The target is a gamma-glutamylaminecyclotransferase-like protein from Rhipicephalinae, and the binder is a 91-residue minibinder.

Target sequence: MRKCARRTSFDFAFVCQRRCLLVPAALAQDTHSVFVYGTLKIGESHHFFLEDPENGRATLLGNAETIDEWPLVVVPSSGIPYLIPAKGEGYRVMGEVYTVDDDMLAKLDEIESVPDRYYREELDVQLLDQPDDSEGPFKAWNYFATHYEEMLQLPYISNFTTN

Starting binder sequence: MSRRYAGMSPEERREAEQEEEAERIFEEALARLRAARSAEEALRIFEEAYARLHAVIGMSRSKLYLYLRDFLSEPELRLLMEGEAQAARRQ

This is the structural model for those sequences.
Amino acid sequence: MRKCARRTSFDFAFVCQRRCLLVPAALAQDTHSVFVYGTLKIGESHHFFLEDPENGRATLLGNAETIDEWPLVVVPSSGIPYLIPAKGEGYRVMGEVYTVDDDMLAKLDEIESVPDRYYREELDVQLLDQPDDSEGPFKAWNYFATHYEEMLQLPYISNFTTN
Amino acid sequence: MSRRYAGMSPEERREAEQEEEAERIFEEALARLRAARSAEEALRIFEEAYARLHAVIGMSRSKLYLYLRDFLSEPELRLLMEGEAQAARRQ
């Protein structure tokens, strides 16, 4: 007789079954730029995901700001920030840009519960830390809220912090 | 009670025993997190569970967090998130 609560607990088979197969992570280029504005930022609750070598590689390029204005909100019940795909509303949003490999990009999609909670799309950003070099805007991946209609009533902010 | 692994190689039996131990550690951590009353307590429980699971089956910190996220309520997860953020700011 099986246990009656079979899916309410840890499933070791899910954890261990896939470790021994070939993973070509070391062969992939580290060419993806990702803009993070929320819990993945330095000093925030999920930043450790970017530091975990089991997830892949991530290298901080610097502080950045979106070129366009976007609504950035914090859902009060969870404390989780969401960027809303309503271009031209809100503010230019402050964040950080990382270069990541294919493995880290896939892990970030998992962490952000793509496509249910967020989905990934490019937006234009500019680094803030190198004014003399005047590098033009570039595209970086970012995570927009998938379902945001109820969030449009929340206050718009330009910079998320839990400090 | 110990013949559940009949037909397994010694290596396969060792792995099954580690899986059972890991399951116990995870269920204990989940129960303690559900009862945690502060962000500091929640983080301490998580760090202990991570150290134990890493030692037994090599579980990564990220993988443990994601597994726990699937079972914790929003308030319970928020408490752990607060602990993580406080620790990150101290670094």

Every structure and every verdict on binding given here was computed from a modelled interface; none was measured.

The first step paired two substitutions, Phe26 to Tyr and Glu84 to Asp. Phe26, on the binder's first helix, packed against the target's Phe10, while Glu84, on the fourth helix, lay against the target's Ser45 and Phe48. From what the model said, the pair likely diminished binding, by a plain margin, and the starting design was kept. Tyr26 still rested on Phe10, but Asp84 reached only Ser45. The shorter acidic side chain probably cost the contact with Phe48, though the added hydroxyl at position 26 could also have contributed, and the two were not tested apart.

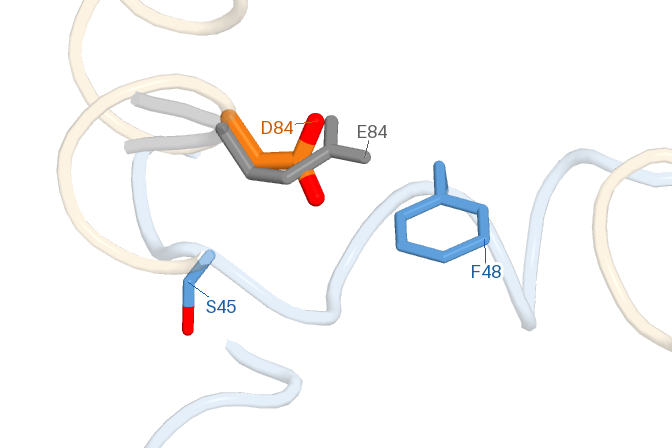
Close-up of Glu84 to Asp, with the old side chain in gray, the new one in orange and the target's Ser45 and Phe48 in blue. These views use one predicted model apiece and draw its polar contacts as dashes; the text follows the consensus of the predictions, so the two can differ.

The second step was Arg61 to His. Arg61 opened the binder's third helix and made only marginal contact with the target's Phe48 and Asp52. Given His61, the binder was predicted to bind the target much worse, so the substitution was dropped. The model could not place the variant on the target with any confidence, which left no new contacts to read. Histidine is shorter than arginine and largely uncharged at neutral pH, which may have mattered beside an acidic residue, but such slight contacts do not account for so large a loss.

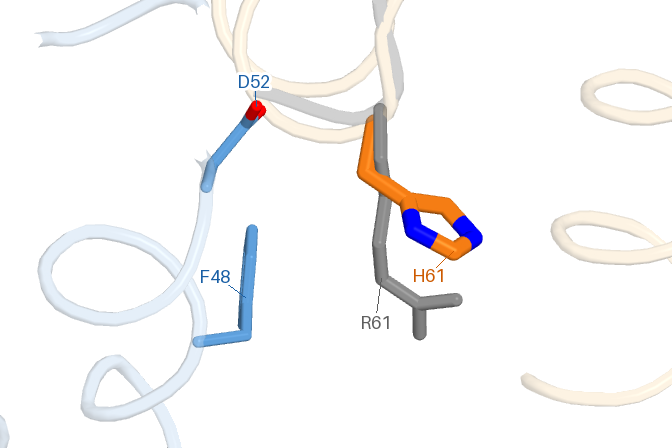
Close-up of Arg61 to His, with the variant laid onto the earlier design's pose and the target's Phe48 and Asp52 shown.

The third step combined Leu66 to Val with Ala88 to Leu. Leu66, on the third helix, packed against the target's Phe49, Glu110 and Ile111; Ala88, near the end of the fourth helix, sat against the target's Gly43. The predicted effect of the pair on binding was strongly negative, and the best design so far stayed as it was. No reliable arrangement of the complex emerged. Valine offers less hydrophobic surface than leucine, and Leu88 is bulkier than the alanine it replaced. Either change could have been responsible, and this step could not separate them.

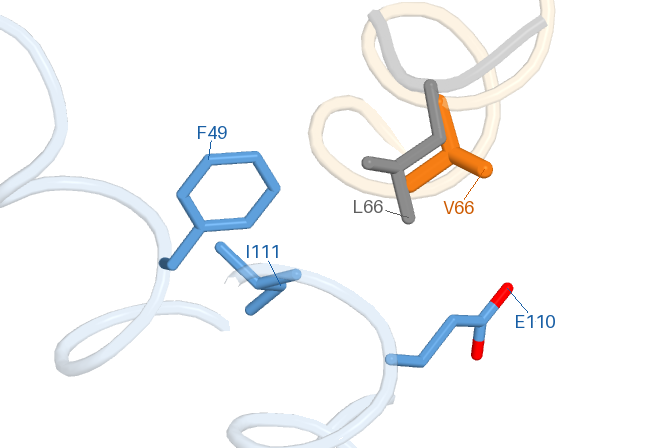
Close-up of Leu66 to Val, with the variant laid onto the earlier design's pose and the target's Phe49, Glu110 and Ile111 shown.

The fourth step brought together Glu19 to Val and Leu66 to Tyr. Glu19, on the first helix, packed against the target's Phe12, and Leu66 held the same contacts with Phe49, Glu110 and Ile111 as before. From what the model said, this pair likely diminished binding severely, and neither substitution was carried forward. Again the predicted complex was too uncertain to give contacts. Tyrosine is larger and more polar than leucine, which may have suited this mostly hydrophobic spot poorly, but the loss of the charge at position 19 could not be ruled out as a cause.

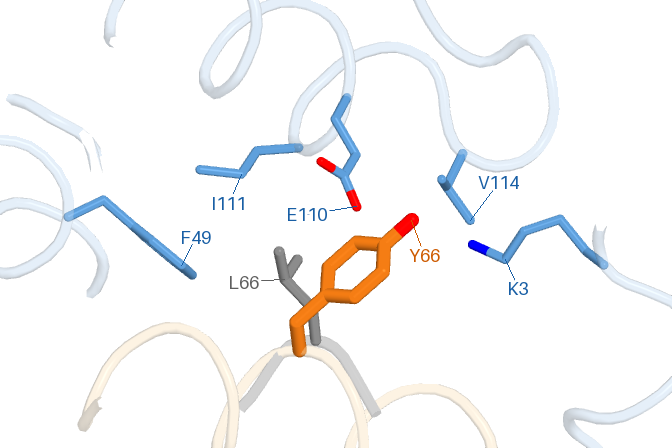
Close-up of Leu66 to Tyr, with the target's Lys3, Phe49, Glu110, Ile111 and Val114 shown.

The fifth step was Tyr65 to Met. Tyr65, on the third helix, hydrogen-bonded to the target's His46 and packed against His46, Phe48 and Phe49. With Met65 in place, the binder was expected to bind the target far worse, and Tyr65 was retained. The model gave no dependable placement for the variant. Methionine is hydrophobic but has neither an aromatic ring nor a hydroxyl, so the likely cost was the ring's packing among the target's aromatic residues, the hydrogen bond, or both.

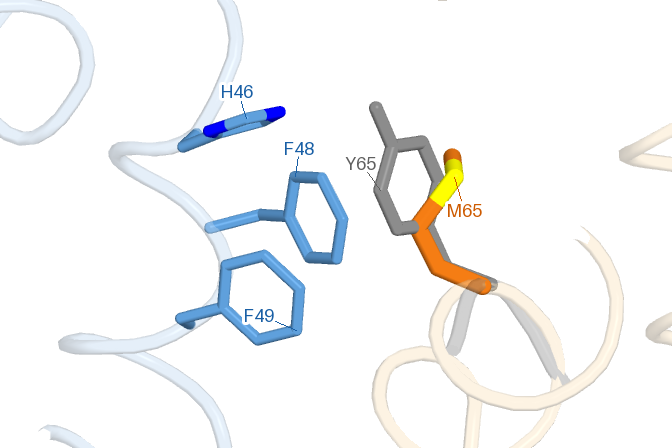
Close-up of Tyr65 to Met, with the variant laid onto the earlier design's pose and the target's His46, Phe48 and Phe49 shown.

The sixth step was Met81 to Arg. Met81, on the fourth helix, packed against the target's Ser45, His46 and Ile80. The predicted effect of the substitution on binding was positive, by a plain margin, and Arg81 became part of the best design so far. The new side chain kept its contacts with Ser45 and Ile80, gave up His46, and hydrogen-bonded to the backbone of the target's Ser78. Elsewhere, the binder's Phe71 lost its contact with Ser9. The likely gain was the polar bond, which methionine could not form with its side chain in the same way.

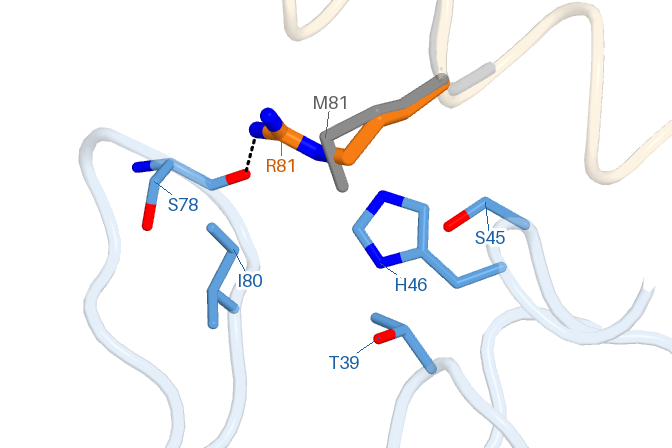
Close-up of Met81 to Arg, with the target's Thr39, Ser45, His46, Ser78 and Ile80 shown.

The seventh step joined Ser60 to Arg with Glu74 to Tyr. Ser60, in the loop before the third helix, hydrogen-bonded to the target's Glu54 and packed against it; Glu74, on the fourth helix, lay against the target's Ser78. From what the model said, the two together likely diminished binding by a large margin, and both were set aside. The complex could not be modelled with confidence. Arg60 would have carried a charge opposite to that of Glu54, so charge alone does not explain the result, and the step did not show which substitution did the damage.

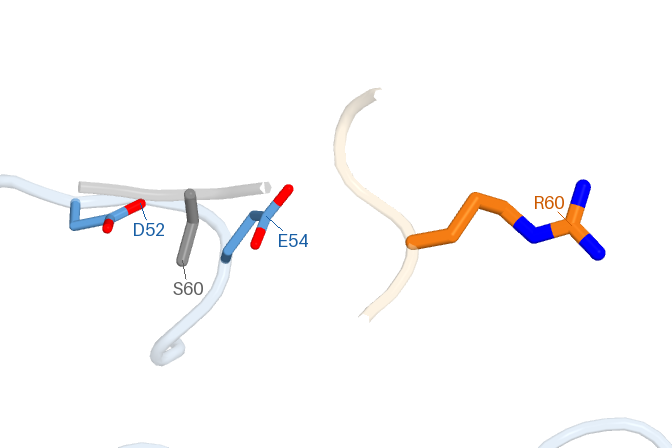
Close-up of Ser60 to Arg, with the variant laid onto the earlier design's pose and the target's Asp52 and Glu54 shown.

The eighth step tried Glu74 to Tyr alone, at the same contact with the target's Ser78. If given only this substitution, the binder was again predicted to bind the target much worse, and Glu74 stayed. No trustworthy pose was obtained. Tyr74 was therefore enough by itself to bring about a large predicted loss, while Arg60 remained unjudged. Replacing a small charged side chain with a bulky aromatic one beside a serine was probably unfavorable.

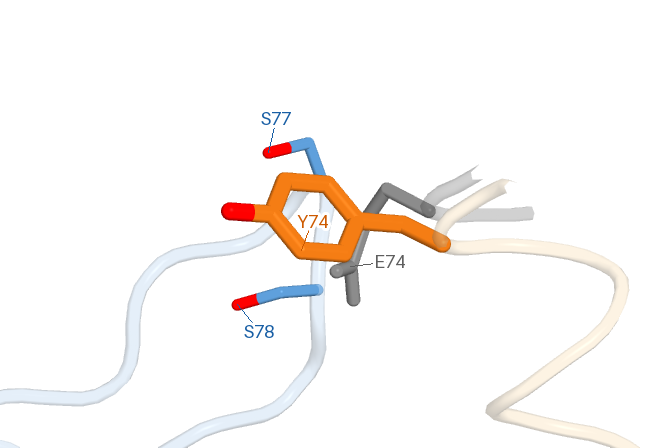
Close-up of Glu74 to Tyr, with the target's Ser77 and Ser78 shown.

The ninth step was Tyr67 to Leu. Tyr67, on the third helix, packed against the target's Phe10 in the best design so far, and in the starting design had also touched Phe14 and Val15. The predicted effect on binding was positive, again plainly so, and Leu67 was carried forward. Leu67 packed against both Phe10 and Phe12, and the whole pose shifted. With that shift, the binder's Phe26 reached Phe12, Ile57 reached Cys16 and Phe71 reached Phe10. A smaller, wholly nonpolar side chain probably fitted this greasy patch of the target better.

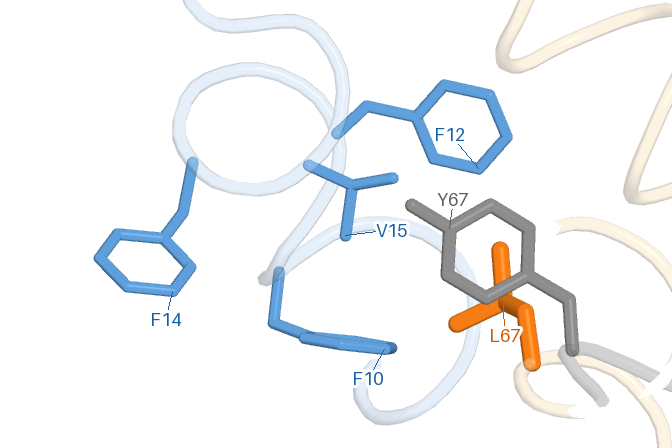
Close-up of Tyr67 to Leu, with the target's Phe10, Phe12, Phe14 and Val15 shown.

The tenth step was Lys63 to Glu. Lys63, on the third helix, had no steady contact with the target. From what the model said, the substitution likely had no real effect on binding, and Lys63 was kept. Glu63 came near the target's Glu54, an unfavorable pairing of like charges. The binder's Glu23 and Glu27 gained contacts with Phe10, whereas Ile57 lost Cys16. These small gains and losses may have offset one another.

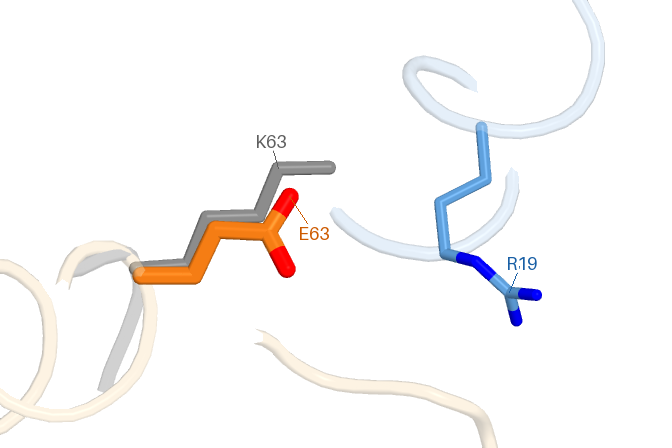
Close-up of Lys63 to Glu, with the target's Arg19 shown.

The eleventh step was Phe71 to Arg. Phe71, on the third helix, packed against the target's Arg7 and Phe10. Given Arg71, the binder was predicted to bind the target far worse, and Phe71 remained. The new side chain only grazed Ser9, and the pose shifted: Met59 gained Phe10, but Phe26 lost Phe12 and Arg78 lost a hydrogen bond to the backbone of Ser78. Exchanging an aromatic side chain for a charged one probably sacrificed hydrophobic packing, and it also set a positive charge in a region containing the target's own Arg7.

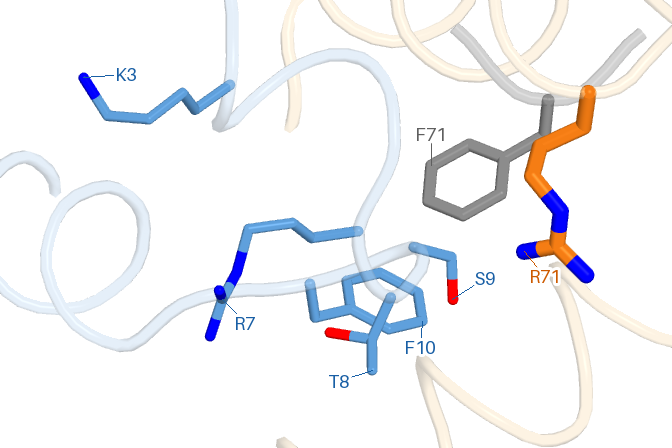
Close-up of Phe71 to Arg, with the target's Lys3, Arg7, Thr8, Ser9 and Phe10 shown.

The twelfth step was Arg78 to Gln. Arg78, on the fourth helix, hydrogen-bonded to the backbone of the target's Pro76, Ser77 and Ser78 and packed against Ser78. The predicted effect on binding was negative, by a plain margin, and Arg78 was retained. Gln78 still packed against Ser78, but all the hydrogen bonds were gone. Glutamine is polar yet shorter and uncharged, so it probably could not replace arginine's hold on this loop.

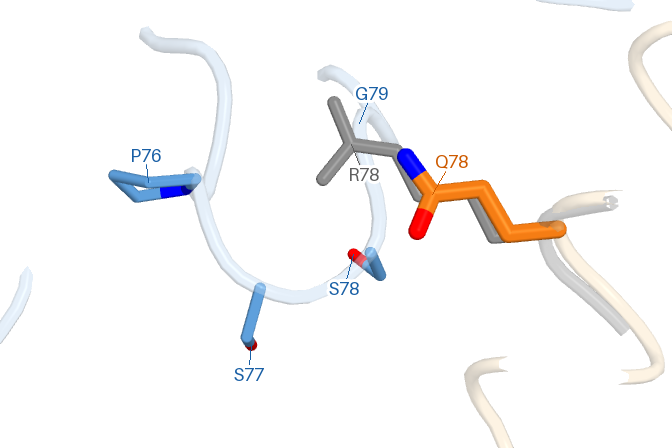
Close-up of Arg78 to Gln, with the target's Pro76, Ser77, Ser78 and Gly79 shown.

The thirteenth step paired Arg61 to Lys with Leu67 to Met, both on the third helix. Arg61 now packed against the target's Phe48, and Leu67 against Phe10 and Phe12. From what the model said, the pair likely enhanced binding, by a plain margin, and both substitutions entered the best design so far. Lys61 kept the contact with Phe48, while Met67 held Phe12 and exchanged Phe10 for Val15. Lysine preserved the positive charge and methionine the hydrophobic character, which probably explains why the pair was tolerated; which of them brought the gain is unknown.

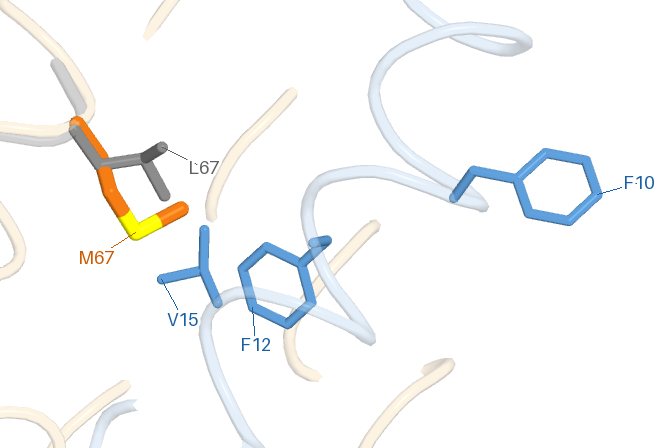
Close-up of Leu67 to Met, with the target's Phe10, Phe12 and Val15 shown.

The fourteenth step was Leu66 to Phe. In the best design so far, Leu66 packed against the target's Phe49. With Phe66, the binder was predicted to bind the target much worse, and Leu66 stayed. The new side chain actually touched more of the target, packing against Phe49, Lys107, Glu110 and Ile111. The contacts therefore do not explain the loss; the extra bulk of the ring may have been hard to accommodate.

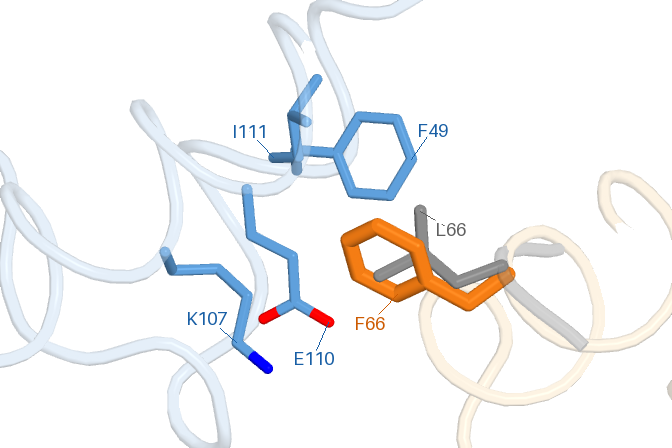
Close-up of Leu66 to Phe, with the target's Phe49, Lys107, Glu110 and Ile111 shown.

The fifteenth step was Tyr65 to Phe, at the residue that hydrogen-bonded to the target's His46 and packed against His46, Phe48 and Phe49. The predicted effect on binding was neutral, and Tyr65 was kept. Phe65 lost the hydrogen bond but held all three packing contacts, while Phe26 gained Phe10 and Arg81 gained His46. Set beside the large loss predicted for Met65, this suggests that the aromatic ring mattered more than the hydroxyl.

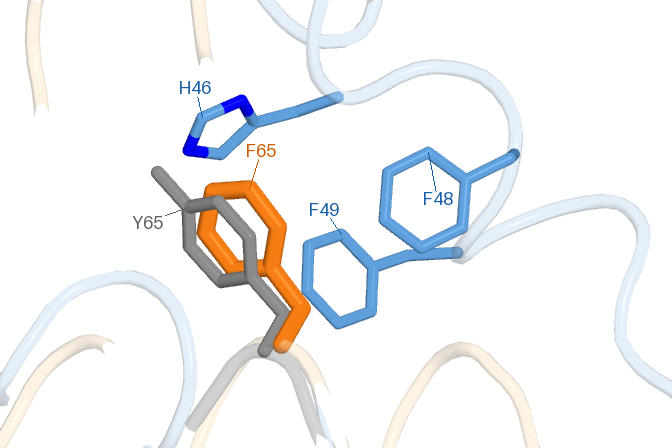
Close-up of Tyr65 to Phe, with the target's His46, Phe48 and Phe49 shown.

The sixteenth step was Glu23 to Asp. Glu23, on the first helix, packed against the target's Phe12. From what the model said, the substitution likely had no appreciable effect on binding, and Glu23 was kept. Asp23, one carbon shorter, made only fleeting contact with Phe12, and Phe26 lost its contact there too. The prediction evidently depended little on these contacts.

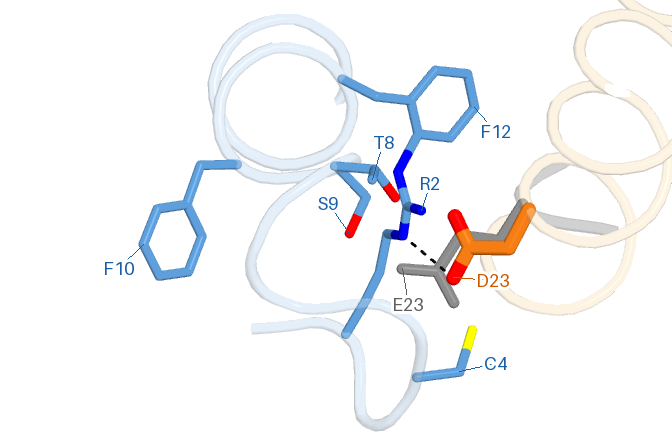
Close-up of Glu23 to Asp, with the target's Arg2, Cys4, Thr8, Ser9, Phe10 and Phe12 shown.

The best design overall was the one reached at the thirteenth step. It differed from the start by Arg61 to Lys, Tyr67 to Met and Met81 to Arg, and was predicted to bind far better than the starting design, with a confidently modelled interface.

Final binder sequence: MSRRYAGMSPEERREAEQEEEAERIFEEALARLRAARSAEEALRIFEEAYARLHAVIGMSKSKLYLMLRDFLSEPELRLLREGEAQAARRQ

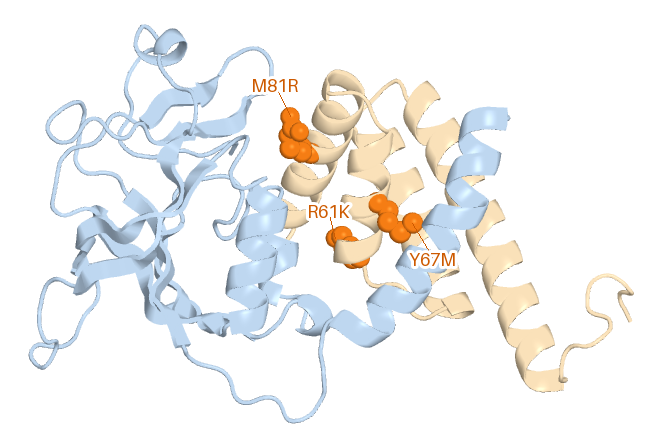
The whole final complex, with the target in pale blue, the binder in pale orange and the side chains that differ from the start as orange spheres.

Taken together, the predictions favored a binder whose third helix met the target's hydrophobic surface and whose fourth helix gripped a neighboring loop. On the third helix, position 65 called for an aromatic side chain against His46, Phe48 and Phe49, with the hydroxyl apparently dispensable. Position 66 favored leucine: phenylalanine alone was costly, and valine and tyrosine also fared badly, though each came with a second substitution. Position 67 favored a flexible, nonpolar side chain against Phe12 and its neighbors; leucine improved on tyrosine, and methionine did well alongside Lys61. Position 71 needed its aromatic ring rather than a positive charge. Position 61 seemed to want a long, positively charged side chain, since histidine failed and lysine was accepted, though only in company with Met67.

On the fourth helix, arginine was favored at both 78 and 81, where it could hydrogen-bond to the backbone of the target's loop from Pro76 to Ser78. Glu74, beside that loop, was best not replaced by tyrosine. Positions 23 and 63 tolerated the single changes tried. Positions 19, 26, 60, 84 and 88 were altered only in pairs, so their own preferences remain open. Other modelled contacts, such as those of Ser62 with Asp52 and Asn55, of Arg69 with the backbone of Glu110 and Ile111, and of Arg89 with Thr162, were never varied; keeping them is the cautious choice, not a tested lesson.